Researcher: The target is a DUF4312 family protein from Lacrimispora, possibly a single domain of it: MTKPITEEMEMTLQIEGRGQTKEQALNAAFSNLKNEVGGTPLRIEPLDAEVLEADEIQYTERFLFLFFRRTRFEYFLRLRVRVRVVCIKMESIPFKRKTNKSIFR

The starting antibody Fv, numbered sequentially along each chain, is: VH: EVQLVESGAEVKKPGASVKVSCKASGYKFTGSAIHWVRQAPGQRLEWMGWIRIFNDDTKYSQKFQDRVTITRDTSASTAYMELSSLRSEDTAIYYCARYKLDIPGSSSKPGPNALTYWGQGTLVTVSS VL: QSALTQPASVSGSPGQSITISCTGTSSDVGRKIYVSWFQQHPGKAPKLMLYDNSKRPSGVSSRFSGSKSGNTASLTISGLQAEDEADYYCSSEVRTYVFVFGGGTKLTVL

Modelled complex:
Amino acid sequence: MTKPITEEMEMTLQIEGRGQTKEQALNAAFSNLKNEVGGTPLRIEPLDAEVLEADEIQYTERFLFLFFRRTRFEYFLRLRVRVRVVCIKMESIPFKRKTNKSIFR
Amino acid sequence: EVQLVESGAEVKKPGASVKVSCKASGYKFTGSAIHWVRQAPGQRLEWMGWIRIFNDDTKYSQKFQDRVTITRDTSASTAYMELSSLRSEDTAIYYCARYKLDIPGSSSKPGPNALTYWGQGTLVTVSS
Amino acid sequence: QSALTQPASVSGSPGQSITISCTGTSSDVGRKIYVSWFQQHPGKAPKLMLYDNSKRPSGVSSRFSGSKSGNTASLTISGLQAEDEADYYCSSEVRTYVFVFGGGTKLTVL
């Protein structure tokens, strides 16, 4: 009788990221995906994504020179992502206790 | 039908610990994250943390993370919340609540993205 | 991080409509809120009435509706009934499974 030690689940996660480009914000958001899943995932498969918030944040950067300033943008992205996760069920691993002989001098 | 039944009321002295249980029925227990939310008398609801049952993942509110431990026993379909170093301001009703996860291959719709089912609450009183 | 502000109380007569607001605190860039609404009768656990600003779970009366404008979400109860007298809380999932709650609004039906 062989039981798999893995389990599958679908869950909805929120991920977010910031960057100086839209692509950087997207990549930063997805770089957090594994941390949001947690545990010991073997595989994380994104199934769907929904935008919760997408912002272009304008700010003024000033230099030491009195006449210099420029407009800059930062991008913020927050997504709701549905994922399929395969993880290890630690309690299903059939550890067997064994005793070694003592090894001293 | 989905039910969450919590353990009975507790009276504790400052400095002690309390462990509240939350027994789930009416659904596959691994298909949830169990959240713990407390409510002091006359006060608002306050989120404490959660456990995702299938992979034993946990997250705690920063306010409580040094004192709270959330665990589960899958074979008993039960989640636990233990709060240590109790103070008088920890006097509150402690609720467990379910956030649904989806089992692959199920025909049921995803979500809701919310705390849909709640236990009846456990009053914990901390007094000298 | 977002904080949620609700009026302390509202009141209405049977048959009227009332609205309860829930306003998020924003930073320079603002953070959109997506709220759930809970009804809590004295001595009872909260009951989910709405999620994602306006979606009703099964078994919740269509008298309960929700909307959002900017950083303010609203719960509207039409055709007020005596059993609607309760405390109402908004909440928002600010990160995966991380919730904040509003201070609550006591609804009195006169």

Modeller: All structures and binding effects here are computed predictions, not measurements.

Researcher: What do the heavy-chain substitutions H:D57N, H:D102S and H:N113L do?

Modeller: Predicted affinity is lower. In CDR-H2, H:Asn57 adds a hydrogen bond to the target's Val37 backbone. In CDR-H3, H:Ser102 keeps the backbone bond to target Glu10, but H:Leu113 gives up the asparagine's contact with target Arg80. Light-chain contacts also shift, so no single cause stands out.

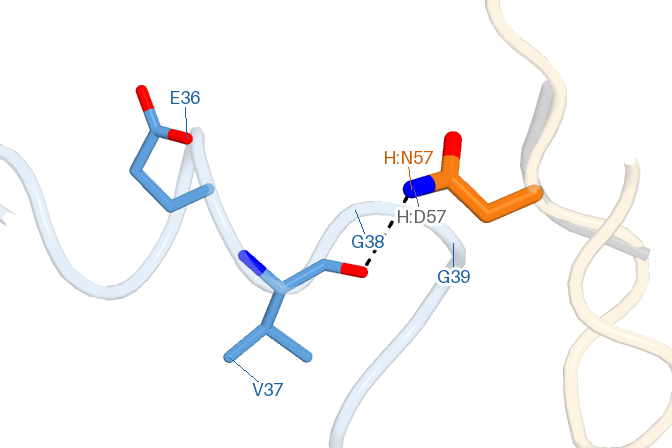
H:D57N near Val37 and Gly38, with the old side chain gray, the new one orange and target residues blue. Only one of the repeated predictions is pictured each time, with dashes for its possible hydrogen bonds; the description keeps to bonds found in a majority of the models.

Researcher: And H:F54S and H:P104S, with L:G30D in the light chain?

Modeller: That variant is predicted to bind much worse, and cannot be placed reliably. H:Phe54 in CDR-H2 lies against the target's Glu7, Met9, Met11 and Cys87, and H:Pro104 in CDR-H3 covers its Glu8 to Glu10. Small polar serines probably cannot replace that packing. L:Gly30 has no lasting contact to lose.

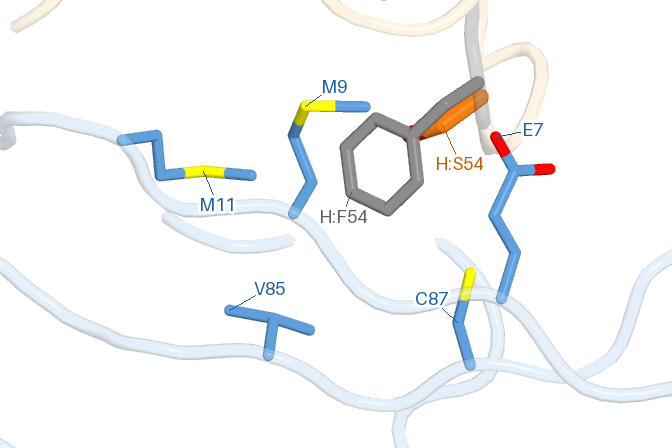
H:F54S laid onto the earlier pose, beside Met9, Met11 and Cys87.

Researcher: What about H:L101N, H:I103L and L:T96Y?

Modeller: Predicted affinity is far lower, with no trustworthy pose. Both original CDR-H3 residues rest on target Met9, whose greasy side chain suits asparagine poorly. L:Thr96 in CDR-L3 hydrogen-bonds to target Glu36 and the Gln14 backbone, where tyrosine may be too bulky.

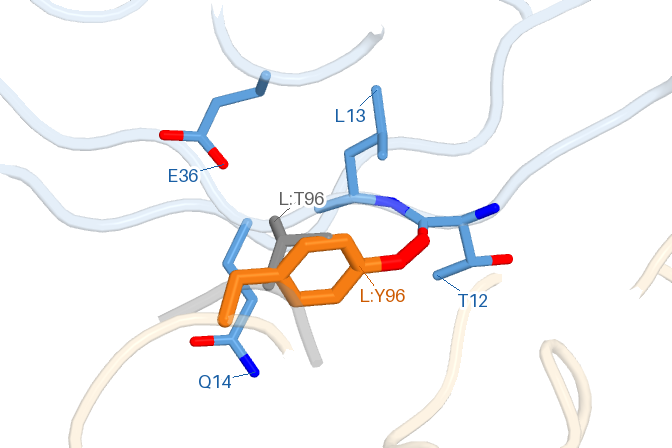
L:T96Y with Leu13, Gln14 and Glu36.

Researcher: How do L:Y34R, L:E93A and L:Y97R fare?

Modeller: Much worse in predicted binding, and the pose is uncertain. The starting L:Tyr34 in CDR-L1 touches target Leu52, while in CDR-L3 the L:Glu93 backbone bonds to Gln14 and L:Tyr97 grazes Met11. Arginine may be unwelcome beside those hydrophobic side chains.

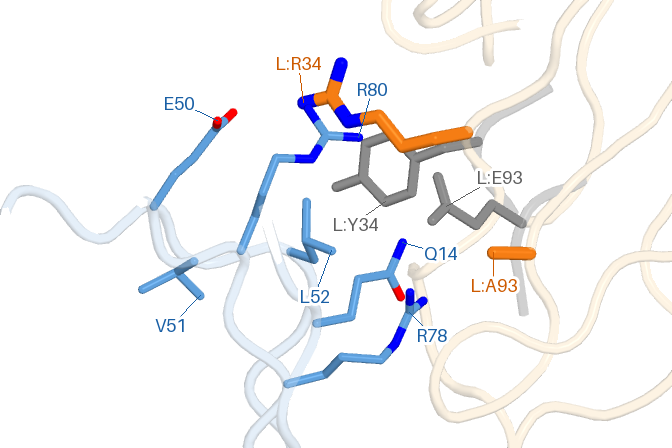
L:Y34R and L:E93A laid onto the earlier pose, near Gln14, Leu52 and Arg80.

Researcher: Suppose we take H:L101E with H:N113Q?

Modeller: The variant is predicted to bind worse, so the starting design remains the incumbent. H:Glu101 only brushes target Met9, and H:Ile103 loses its hold there too. H:Gln113 meets Thr12 instead of Arg80. A carboxylate is plausibly a poor substitute for leucine against methionine.

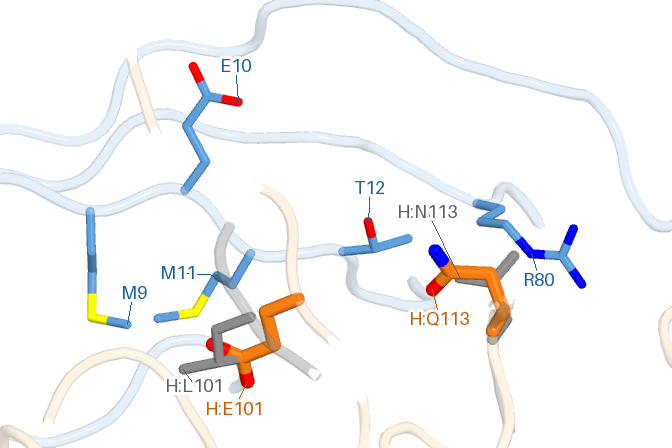
H:L101E and H:N113Q with Met9, Thr12 and Arg80.

Researcher: What happens with H:R52I, H:D57H and H:I103R?

Modeller: Predicted affinity is higher, and all three carry forward. H:Arg103 still lies on target Met9 and adds a salt bridge to Glu7, so its long chain and charged tip both find partners. H:His57 extends its contact from Gly38 to Val37. These gains may outweigh the losses: H:Ile52 in CDR-H2 lacks the arginine's bonds to the target's Glu36 and Val37 backbone, and L:Asp52 parts from Arg80.

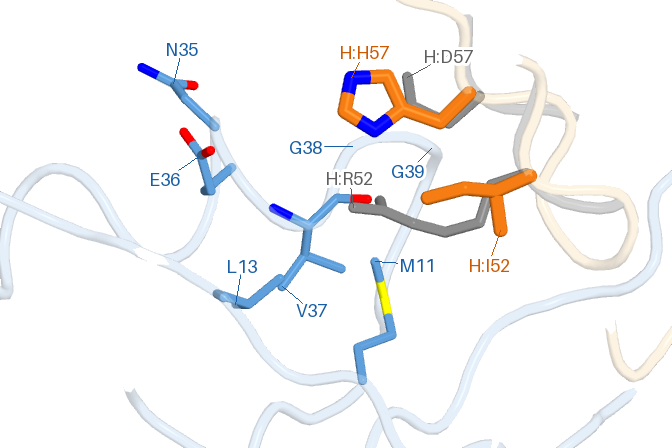
H:D57H and H:R52I around Met11, Glu36, Val37 and Gly38.

Researcher: On that incumbent, what about H:G31A and H:D102R?

Modeller: The pair is predicted to bind better and is kept. Alanine's methyl group in CDR-H1 reaches target Met9, which glycine hardly touched. H:Arg102 preserves the backbone bond to Glu10 and turns an acid-to-acid encounter into a salt bridge, though target Arg82 is close. Either substitution could supply the gain.

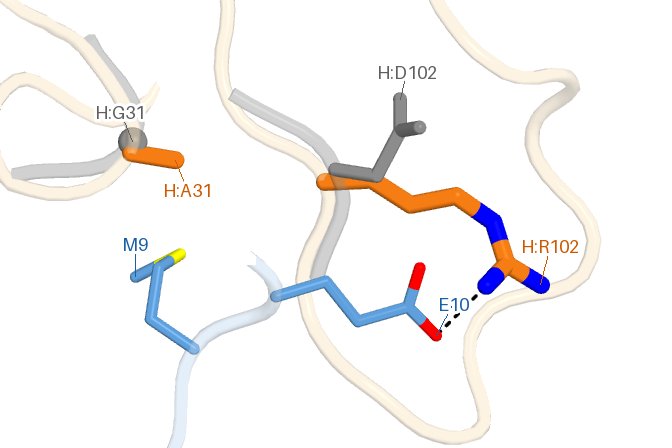
H:D102R and H:G31A beside Met9 and Glu10.

Researcher: And H:P104I with L:V94L?

Modeller: Lower predicted affinity. H:Ile104 retains proline's contacts and, having a backbone NH, gains a hydrogen bond to target Glu8. However, L:Leu94 in CDR-L3 loses valine's backbone bond to Arg78, and H:Thr30 lets go of Glu7. Those losses may matter more.

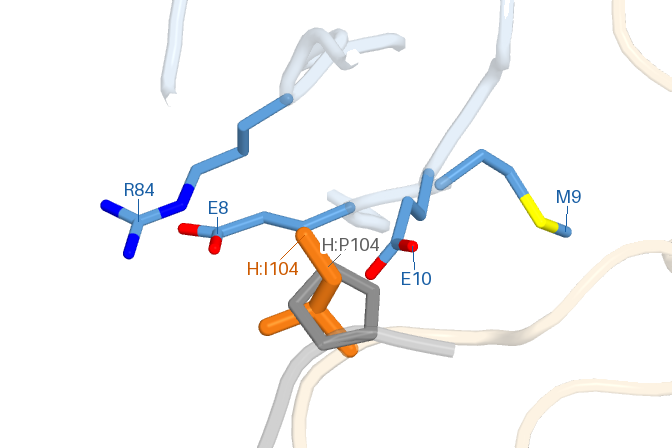
H:P104I against Glu8, Met9, Glu10 and Arg84.

Researcher: What comes of H:L101I, H:P104E and L:I33V?

Modeller: Predicted affinity is much lower. H:Glu104 abandons proline's packing and barely reaches target Glu10, perhaps repelled by this acidic stretch. H:Ile101 moves from Met9 to Met11, and L:Val33 in CDR-L1 loses contacts that were already faint.

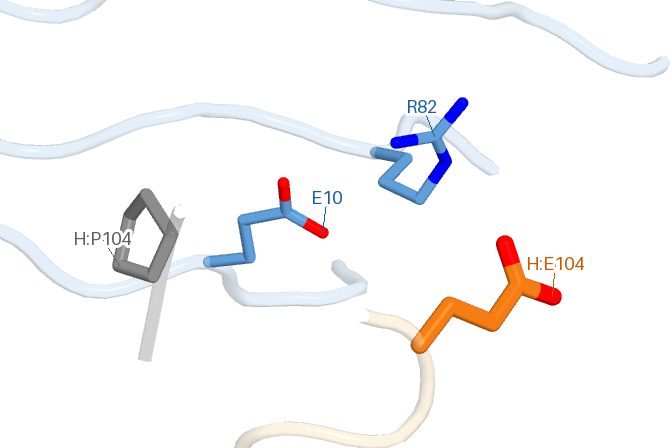
H:P104E near Glu10 and Arg82, with the old binder laid onto the new pose.

Researcher: How about H:R103H, L:I33F and L:T96L?

Modeller: This variant is predicted to bind far worse. H:His103 stays on target Met9, and L:Phe33 finds no stable partner. L:Leu96 touches Gln14 but forfeits both of threonine's hydrogen bonds and its packing with Leu13 and Glu36. Losing the hydroxyl is a likely contributor, although nothing isolates it.

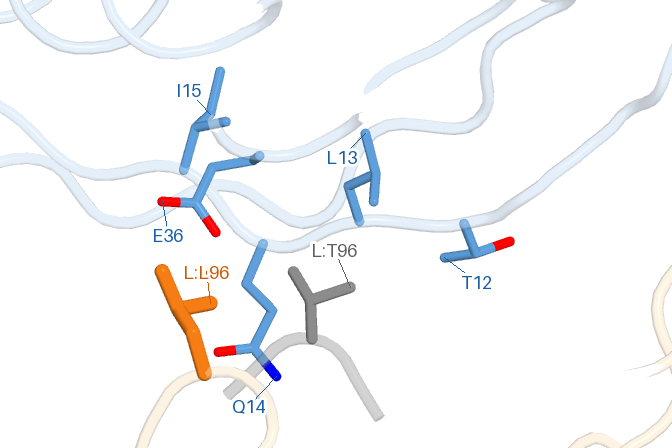
L:T96L among Leu13, Gln14 and Glu36.

Researcher: What do H:T30R, H:A33V and L:S27R give?

Modeller: Higher predicted affinity, making this the incumbent. In CDR-H1, H:Arg30 replaces a hydrogen bond to target Glu7 with salt bridges to Glu7 and Glu91. In CDR-L1, L:Arg27 likewise turns a hydrogen bond to Glu53 into a salt bridge, despite nearby Arg78. Charge pairing probably helps, while H:Val33 makes no consistent target contact.

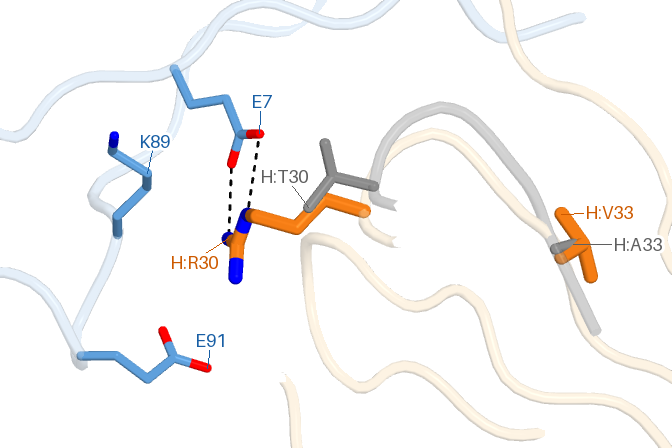
H:T30R and H:A33V, shown with Glu7, Lys89 and Glu91.

Researcher: And L:V94F with L:T96S?

Modeller: Predicted affinity is about the same, so the incumbent stays. L:Phe94 remains as peripheral as valine. L:Ser96 keeps the bonds to target Gln14 and Glu36, supporting the idea that a small hydroxyl side chain suits this spot.

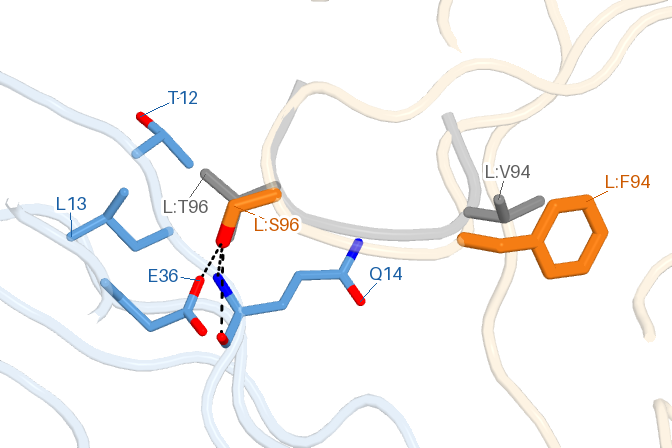
L:T96S and L:V94F, shown with Leu13, Gln14 and Glu36.

Researcher: What about H:P104F, L:I33V and L:R95K?

Modeller: Predicted binding hardly changes, and none is adopted. H:Phe104 bonds to the target's Glu8 backbone and reaches Leu47, but both it and H:Leu101 leave Met9. L:Lys95 in CDR-L3 is no longer close to the positive Arg78. L:Val33 again makes no contact, and its tolerance here points to the heavy-chain substitutions in the earlier variant containing it.

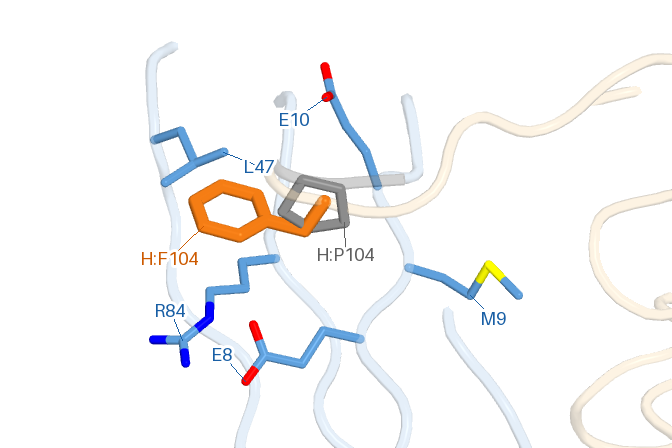
H:P104F with Glu8, Met9, Leu47 and Arg84.

Researcher: How do H:R102W, L:R95D and L:Y97Q compare?

Modeller: They leave predicted affinity roughly level and are not kept. H:Trp102 holds the backbone bond and packing with target Glu10, without the salt bridge. L:Asp95 pairs with Arg78 but sits near Glu36, and L:Arg27 loses its bridge to Glu53. L:Gln97 drops tyrosine's contacts with Met11 and Thr12. Gains and losses seem to cancel.

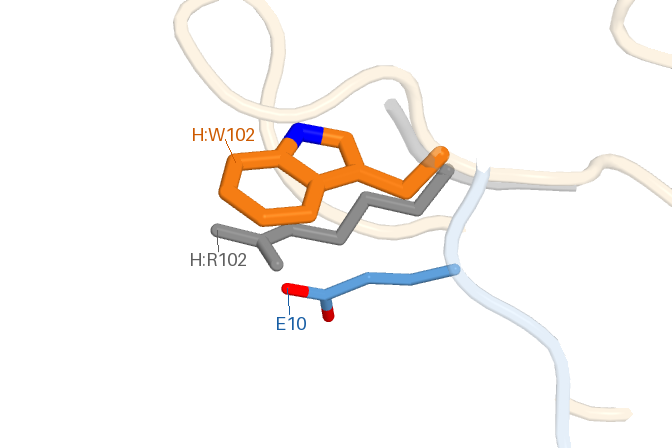
H:R102W beside Glu10.

Researcher: Which design is best overall?

Modeller: The incumbent carrying H:T30R, H:G31A, H:A33V, H:R52I, H:D57H, H:D102R, H:I103R and L:S27R. It has a confidently modelled interface and is predicted to bind far better than the start: VH: EVQLVESGAEVKKPGASVKVSCKASGYKFRASVIHWVRQAPGQRLEWMGWIIIFNDHTKYSQKFQDRVTITRDTSASTAYMELSSLRSEDTAIYYCARYKLRRPGSSSKPGPNALTYWGQGTLVTVSS VL: QSALTQPASVSGSPGQSITISCTGTSRDVGRKIYVSWFQQHPGKAPKLMLYDNSKRPSGVSSRFSGSKSGNTASLTISGLQAEDEADYYCSSEVRTYVFVFGGGTKLTVL

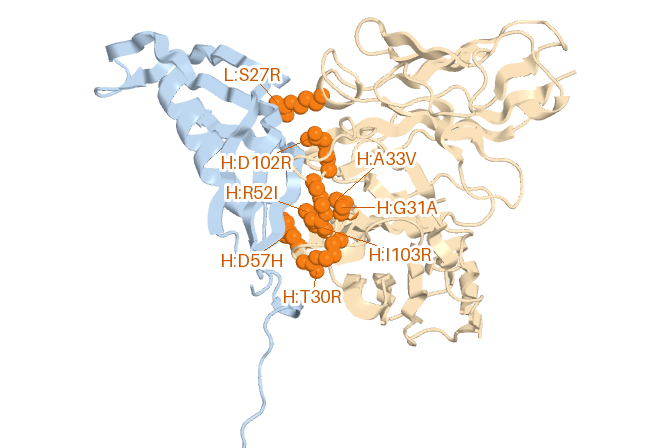
The whole complex, with the target pale blue, the binder pale orange and side chains that differ from the start as orange spheres.

Researcher: So what does this target want from a binder?

Modeller: The predictions favor nonpolar cover for its Met9 and Met11, supplied by H:Ala31, H:Phe54, H:Leu101 and H:Pro104. Around that patch they favor arginines facing acids: H:Arg30 for Glu7 and Glu91, H:Arg103 for Glu7, H:Arg102 for Glu10 and L:Arg27 for Glu53. The backbone bond from H:102 to Glu10 survives varied side chains, and L:96 appears to need threonine or serine for Gln14 and Glu36.

They disfavor variants with small polar or acidic residues at H:54, H:101 or H:104, bulk at L:96, or arginines at L:34 and L:97. Since substitutions always come in groups, each of these preferences is an inference.